A protein surface that mixes aromatic and aliphatic side chains with polar and charged ones sets an antibody a chemical problem: its loops must cover the greasy parts closely without stranding polar groups that have given up their water. The surface here belongs to an ABM domain-containing protein from Bacteroidota, and the binder is an antibody Fv.

Target sequence: MEKKVDTRGTVMAMATYKAKPGNEAALMQLVEKHLPALRELGLATDKTNYVAQAKDGTIIEVFEWTSTSAISAAHQHPAISAIWEKMILIGEFPPISTLAETQRPFPGFAMIG

Starting Fv: VH: QVQLVESGGGVVQPGRSLRLSCAASGFSFRLMKMHWVRQAPGKGLEWVALISPTGSEKYYSDSVKGRFTISRDNSKNTLYLQLKSLRPDDTAVYYCVGLPLMVPEFIGYHWGQGTLVTVSS VL: DIQMTQSPSSLSASIGDRVTITCRASRHIGDLLNWYQHKPGRAPKLLIYEASSLQAGVPSRFSGSGSGTDFTFTISSLQPEDFATYYCQQDYESLMAFGGGTKVDIK

Folding the sequences together gives this model.
């Protein structure tokens, strides 16, 4: 299988957010702000995104970066880094492979909203 | 641009202590998982320690566990390594290494230039 | 802890030669293996990530292959600037375990 990095293409992101106990609502509010902030800056595409939740409460956000350069720009942008810094205080970002659903060949997650 | 600059290396006698610092700039330090990696003269790269972005989780290689302490001060954008009970085989160039959260791994680790620690009598 | 066994520890080669280096992980790590080039007085430079993906700006003469526990790094035609020490590094666990390195010297 050939791996190919498309330097002109977009990048699908699968982000995971797990709240520390008592912070579930606060983390959800930050997730709801995340993609709109990226889109306002031209860093994420306008294509449909998905926000879902695993049985253990972990939030899964699937969206599309406009480029690999957009990822680096987001990391350095004060508005985006402020959202991420708040997320780190109240939550964690576990590897998606730690979710029980991913141990089956066709994992499914409940949509939020 | 992400920049990591180590300092605090020097010549010390066995059994003494030394504190290394790594100053970070050009990004939000609070979003980085941080490591120390060292290379002894004529040897390969050896991972030494890891600290999570908030500082809540710390991990050490068996070669330094109990003697070295990794820490960070996110208000000063600085990573630290406290080296205690130094031995001649701790002589190495020590590198500060960072991996930003929220980015794909193919962007890679950011490395400092290294600082030399020499433990000799 | 995942141990990385790299071979050979050193080799001598001429400009234009094909160089092959191997790395074995003590456990299955999927394709989460990186290859670095390290020259004295400089920080290590990432060449290959995820076993086979070429880092941006790295010449196409560098390549990697493998998955699971056995990995191979190849320089297809050695150039003068390629004399360096090369390391594999597992990226499966939180710690950055490195292979012992392979020093590539001029013959």
């Amino acid at each position: 299988m050939e791996k190919k990095v498309d330097t002109r293409g977009t990048v699908m992101a699968m982000a995971t957010y797990k709240a520390k106990p008592g912070n579930e609502a606060a983390l959800m509010q930050l997730v709801e702000k995340h993609l709109p902030a990226l889109r306002e800056l031209g860093l994420a595409t306008d294509k449909t995104n998905y926000v879902a939740q695993a049985k253990d409460g972990t939030i899964i956000e699937v969206f599309e970066w406009t480029s690999t350069s957009a990822i680096s720009a987001a990391h350095q942008h004060p508005a985006i880094s402020a959202i991420w810094e708040k997320m780190i205080l109240i939550g964690e970002f576990p590897p998606i492979s730690t979710l029980a659903e991913t141990q089956r060949p066709f994992p499914g997650f409940a949509m939020i909203g | 641009q992400v920049q990591l600059v180590e300092s605090g290396g020097g010549v010390v006698q066995p059994g003494r202590s030394l504190r290394l610092s790594c100053a970070a700039s050009g990004f939000s330090f609070r979003l980085m998982k941080m490591h120390w990696v060292r290379q002894a003269p004529g040897k390969g790269l050896e991972w030494v320690a890891l600290i999570s972005p908030t500082g809540s989780e710390k991990y050490y290689s068996d070669s330094v566990k109990g003697r070295f302490t990794i820490s960070r001060d996110n208000s000063k954008n600085t990573l630290y390594l406290q080296l205690k009970s130094l031995r001649p085989d701790d002589t190495a160039v020590y590198y500060c290494v960072g991996l930003p959260l929220m980015v794909p791994e193919f962007i890679g680790y950011h490395w400092g230039q290294g600082t030399l620690v020499t433990v000799s009598s | 802890d995942i141990q990385m066994t790299q071979s050979p520890s050193s080799l001598s080669a001429s400009i234009g030669d094909r160089v092959t280096i191997t790395c074995r992980a003590s456990r299955h790590i999927g394709d989460l293996l990186n290859w670095y080039q390290h020259k004295p007085g400089r920080a290590p430079k990432l060449l290959i990530y995820e076993a086979s993906s070429l880092q941006a700006g790295v010449p196409s003469r560098f390549s990697g292959s493998g998955s699971g526990t056995d990995f191979t790094f190849t320089i297809s035609s050695l150039q003068p600037e390629d004399f360096a020490t090369y390391y594999c590094q597992q990226d499966y666990e939180s710690l950055m375990a490195f292979g012992g390195g392979t020093k590539v010297d001029i013959k």

All structures and outcomes are computed, with each effect judged from a predicted interface and nothing measured at the bench. Numbering is sequential along each chain; H: and L: mark the heavy and light chains, and unprefixed residues are the target's. Each mutant is compared with its parent, the best design so far. The starting Fv has no dependable pose on the target.

In simulations of the complex, H:L31P/H:L101F/H:F106Y is predicted to bind less favorably than the parent. It puts proline in CDR-H1 and changes the aromatic content of CDR-H3, but neither design docks convincingly, so there are no contacts to explain the loss.

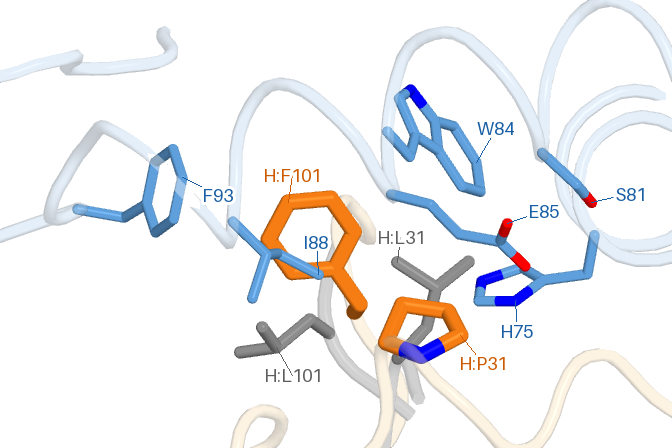
H:L101F and H:L31P near H75, W84, I88 and F93, with old side chains gray, new ones orange and target residues blue. In every panel, a dashed line is a polar contact in that particular model; a bond that most other predictions lack is treated as absent in the text.

After H:S28I/H:L101K/H:P104V, the binder is predicted to lose affinity. CDR-H1 gains a hydrophobic side chain, while CDR-H3 gains a charge and gives up a proline's rigidity. The pose remains unresolved.

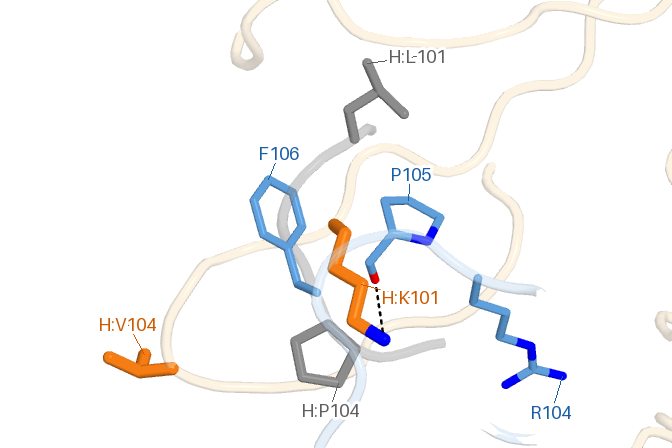
H:L101K and H:P104V near target R104, P105 and F106, with the old binder laid onto the new pose.

With H:R30P/H:L31G installed, the Fv is expected to be an inferior binder. Two sizeable CDR-H1 side chains give way to residues with unusual backbone preferences, and again there is no trustworthy interface to inspect.

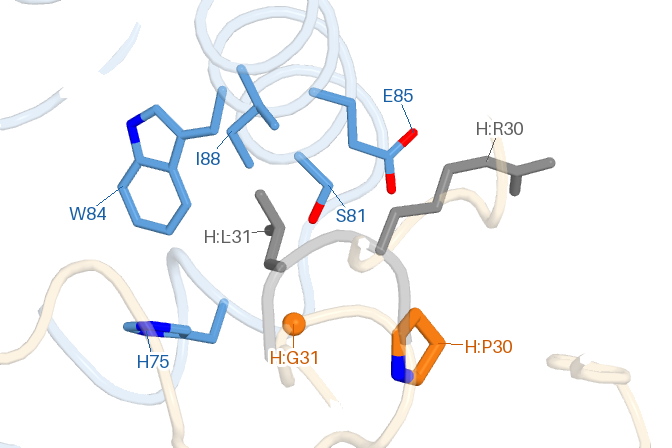
H:L31G and H:R30P near S81, W84, E85 and I88.

The H:L31D/L:Y49W mutant is computed to bind less favorably than the parent. It makes a CDR-H1 leucine acidic and enlarges a light-chain framework aromatic. Without a reliable pose, the cause stays open.

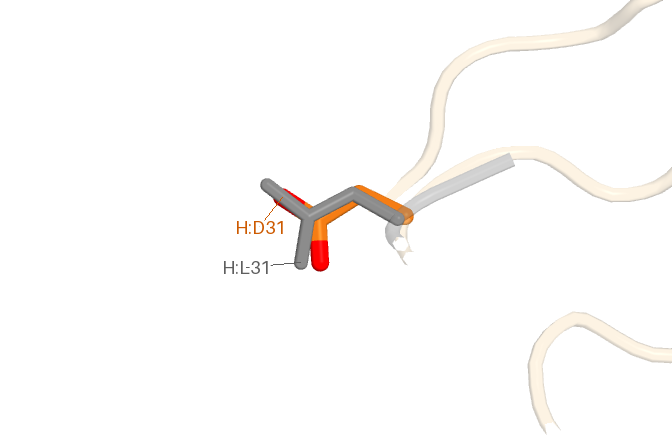
H:L31D, with the old binder laid onto the new pose and no target residue close enough to draw.

H:P53A/H:F106W brings a predicted gain in affinity and becomes the parent. A credible pose now appears, with H:W106 in CDR-H3 resting on T68 and H:A53 in CDR-H2 making no persistent contact. The broad indole may supply an anchor, though removing the proline could help indirectly. In this pose, CDR-H1 lies against the helical surface around S81, W84 and E85.

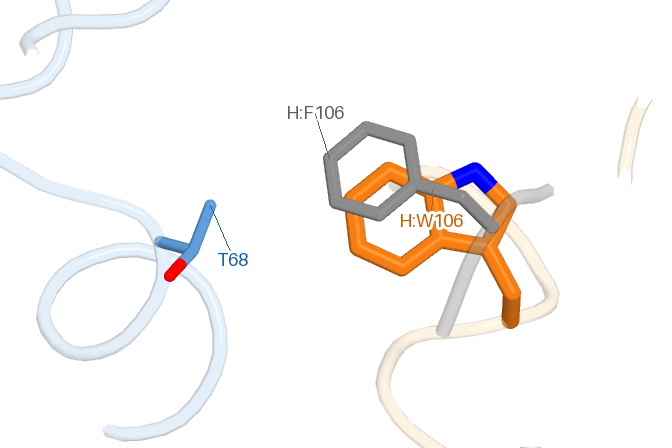
H:F106W beside T68.

Carrying H:S28F/H:M102F/L:G30R, the Fv is predicted to be a poorer binder. H:F28 trades the serine's hydrogen bond to E85 for a backbone bond with H75 and packing from H75 through P78 and on S81. H:F102 keeps the methionine's W84 and F93 contacts and adds M87 and I88, while L:R30 in CDR-L1 grazes S97. However, H:V103 comes off W84 and H:I107 off I71, so the new packing may not repay what is lost.

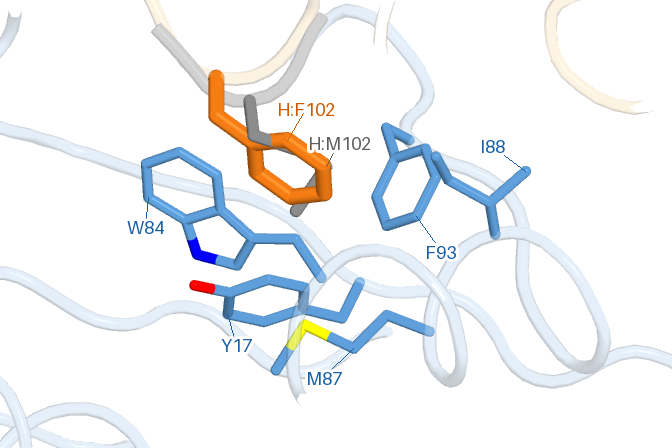
H:M102F among Y17, W84, M87, I88 and F93.

In simulations, H:S28D/H:L101G is predicted to bind far less favorably than the parent, and the pose becomes uncertain. Aspartate replaces a hydrogen-bond partner of E85 with a like charge, which could repel it. Glycine removes a leucine that only brushed H75 and I88, but may also loosen CDR-H3.

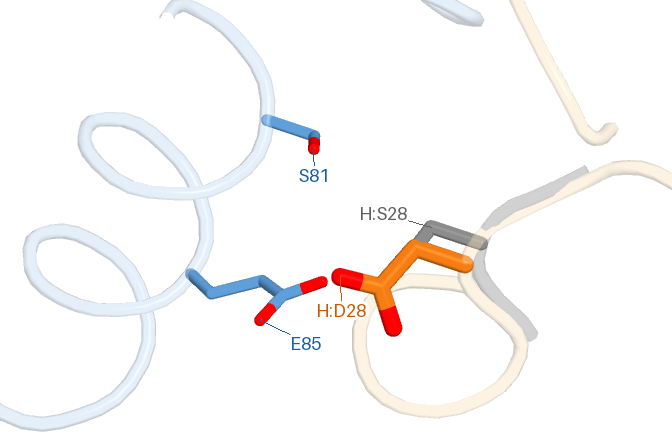
H:S28D near S81 and E85, with the mutant laid onto the earlier design's pose.

After H:F27Y/H:L101M/H:I107D, predicted affinity falls steeply, with no dependable pose left. H:F27 and H:L101 touched the target only lightly, whereas H:I107 packed against I71 and S72. A carboxylate is a poor partner for I71, making it the likeliest suspect of the three.

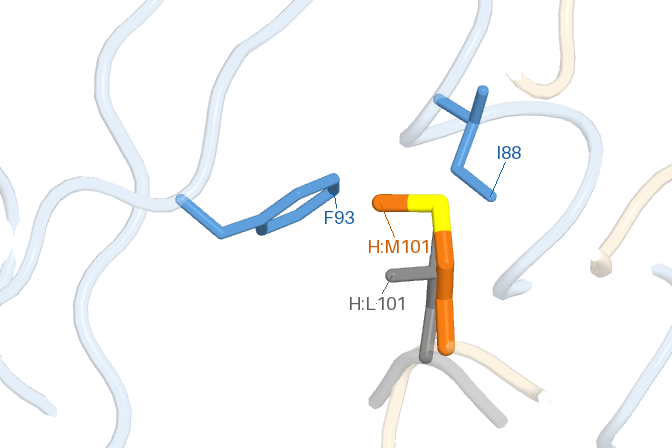
H:L101M near I88 and F93.

With H:R30S/H:L31F installed, the Fv is expected to be a much inferior binder, and it no longer docks convincingly. H:R30 lay against E85, and H:L31 nestled among H75, S81, W84, E85 and I88. Serine gives up the arginine's reach and charge, and a rigid ring may not fit where the leucine did.

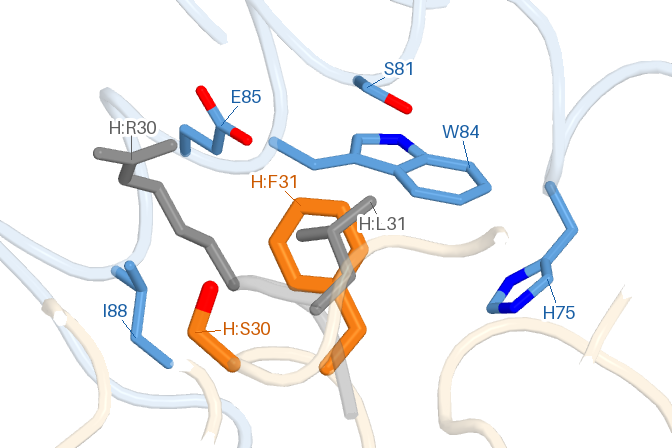
H:L31F and H:R30S near H75, S81, W84, E85 and I88.

The computed H:L101Y/H:I107K complex is less favorable than the parent's, and its pose is unreliable. Tyrosine brings a hydroxyl toward the region of H75 and I88, while lysine replaces the isoleucine that covered I71. Both charges tried at H:107 thus accompany losses, which suggests a need for nonpolar surface, though neither was tested alone.

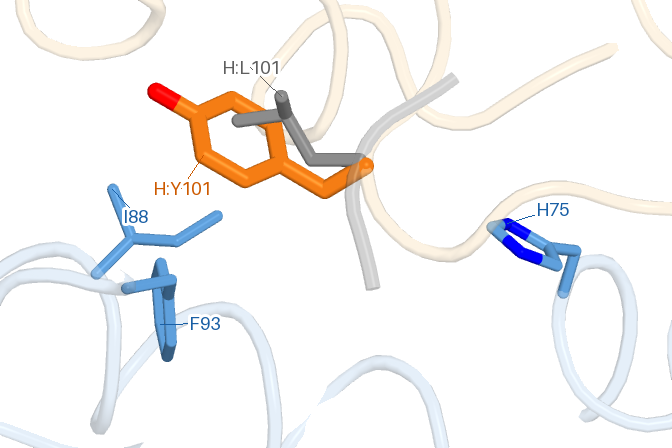
H:L101Y near H75, I88 and F93.

After H:G26Y/H:F27Y, predicted affinity is about level with the parent's, and the parent is retained. H:Y26 merely skims Q76, as the glycine did. H:Y27 exchanges light contact with H75 and Q76 for packing on P78 and S81. This edge of CDR-H1 appears to tolerate tyrosines without profiting from them.

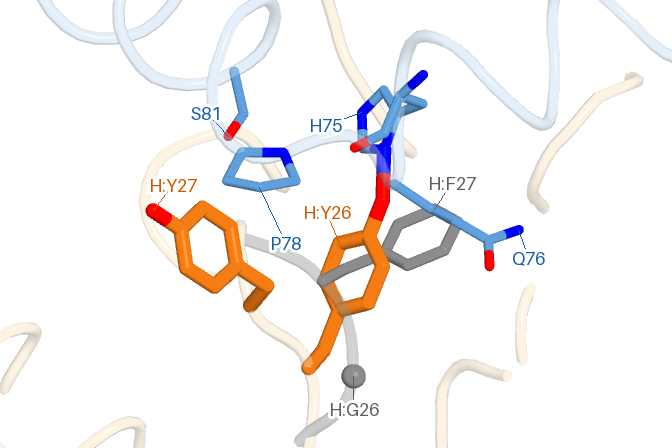
H:F27Y and H:G26Y near H75, Q76, P78 and S81, with the old binder laid onto the new pose.

With H:L31I/H:P100R, the model predicts a far weaker binder with no settled pose. Isoleucine keeps the leucine's size but branches nearer the backbone, which may spoil the fit beside W84. Arginine replaces a compact CDR-H3 proline that sat on H75, and could disturb both that contact and the loop's shape.

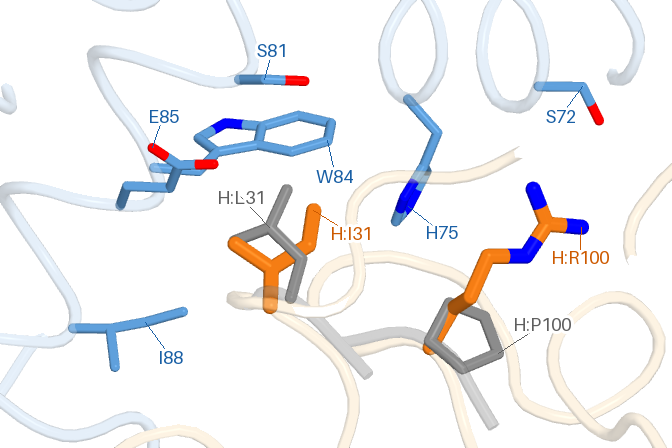
H:L31I and H:P100R near S72, H75, W84, E85 and I88.

In simulations, H:F27W/H:L101F/H:M102F is predicted to bind more favorably, and it becomes the parent. The pose shifts, and H:V103 leaves W84. H:W27 now packs on S72, H75 and Q76, where phenylalanine made only glancing contact. H:F101, succeeding a scarcely engaged leucine, lies against W84, I88 and F93 and hydrogen-bonds to H75 through its backbone. H:F102 keeps W84, gives up F93 and reaches H34 and the strand residues A15, Y17, F63 and W65.

That largely aromatic pocket should suit a phenyl ring. Yet H:L101F and H:M102F each appeared earlier in a losing mutant, so the benefit seems to depend on the accompanying residues and the pose.

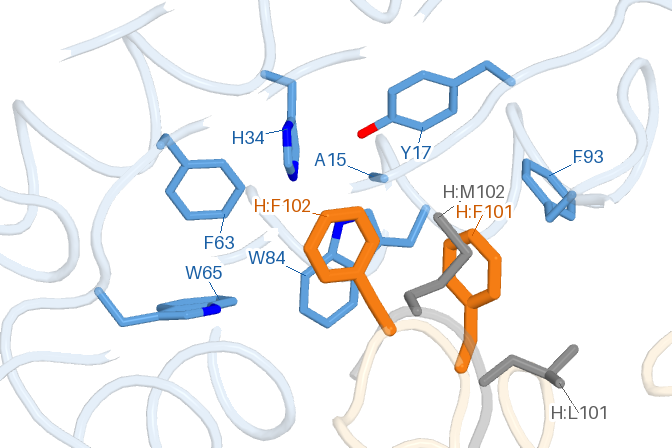
H:M102F and H:L101F among A15, Y17, H34, F63, W65, W84 and F93.

After H:I107W/L:G30R, the binder shows a predicted gain in affinity, and both mutations carry forward. In the shifted pose H:I107 packed only on I71; tryptophan covers S72 as well, consistent with a preference for uncharged bulk here. L:R30, like the glycine before it, has no lasting contact, so the tryptophan is the more plausible contributor.

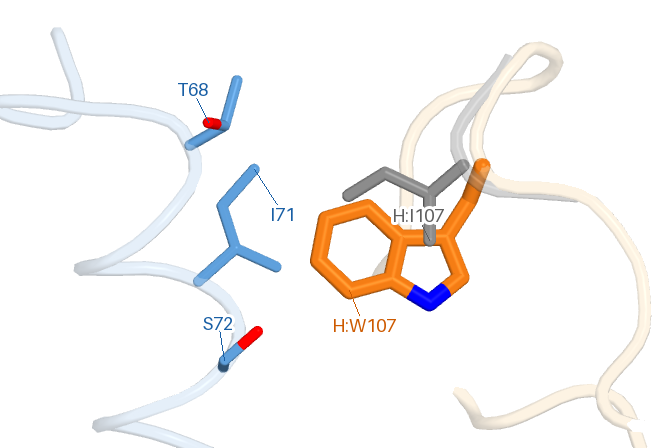
H:I107W beside T68, I71 and S72.

With H:V103A/H:W106L installed, the Fv is expected to be a much poorer binder. H:V103 only brushed I71 and H75, but H:W106 packed on V11 and T68, and neither smaller replacement holds a contact. H:W27 also loses S72 and H:W107 loses I71, suggesting that trimming CDR-H3 unseats neighboring parts of the interface.

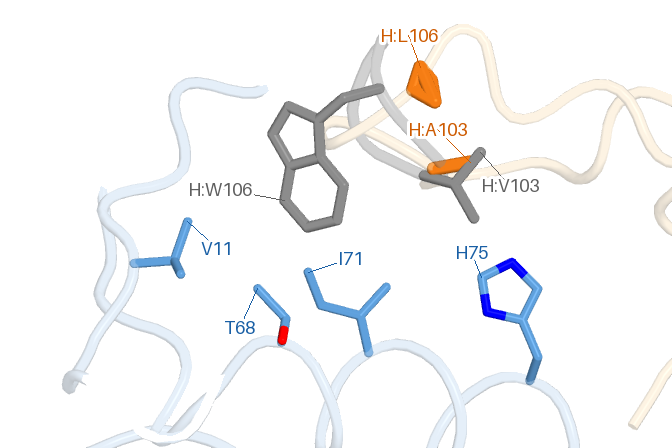
H:W106L and H:V103A near V11, T68, I71 and H75.

The best design overall therefore carries H:F27W/H:P53A/H:L101F/H:M102F/H:F106W/H:I107W/L:G30R. It is predicted to bind far better than the starting Fv, with moderate confidence in the interface.

Final Fv: VH: QVQLVESGGGVVQPGRSLRLSCAASGWSFRLMKMHWVRQAPGKGLEWVALISATGSEKYYSDSVKGRFTISRDNSKNTLYLQLKSLRPDDTAVYYCVGLPFFVPEWWGYHWGQGTLVTVSS VL: DIQMTQSPSSLSASIGDRVTITCRASRHIRDLLNWYQHKPGRAPKLLIYEASSLQAGVPSRFSGSGSGTDFTFTISSLQPEDFATYYCQQDYESLMAFGGGTKVDIK

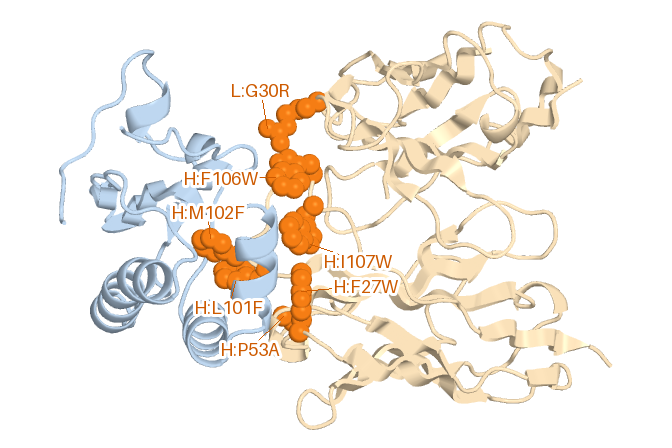
The whole final complex, with the target pale blue, the binder pale orange and side chains that differ from the start as orange spheres.

For this target, the predictions favor an interface carried by CDR-H3 and CDR-H1 and rich in aromatic side chains. Phenylalanine at H:102 occupies the pocket lined by Y17, F63, W65 and W84, while another at H:101 covers W84, I88 and F93. Tryptophans suit the neighboring surface, with H:106 on V11 and T68, H:107 on I71 and S72, and H:27 on S72, H75 and Q76. H:P104 adds packing on I71.

Around E85, the models favor the original CDR-H1 chemistry: a hydrogen-bonding serine at H:28, an arginine forming a salt bridge at H:30, and leucine at H:31 against S81, W84 and E85. Every mutant that altered one of these three fared worse. The predictions also argue against an acid facing E85, a charge at H:100, H:101 or H:107, and smaller side chains at H:103 and H:106. Because mutations always came in groups, these preferences are inferences, and added bulk seems to pay only when the surrounding loops can still sit well on the target.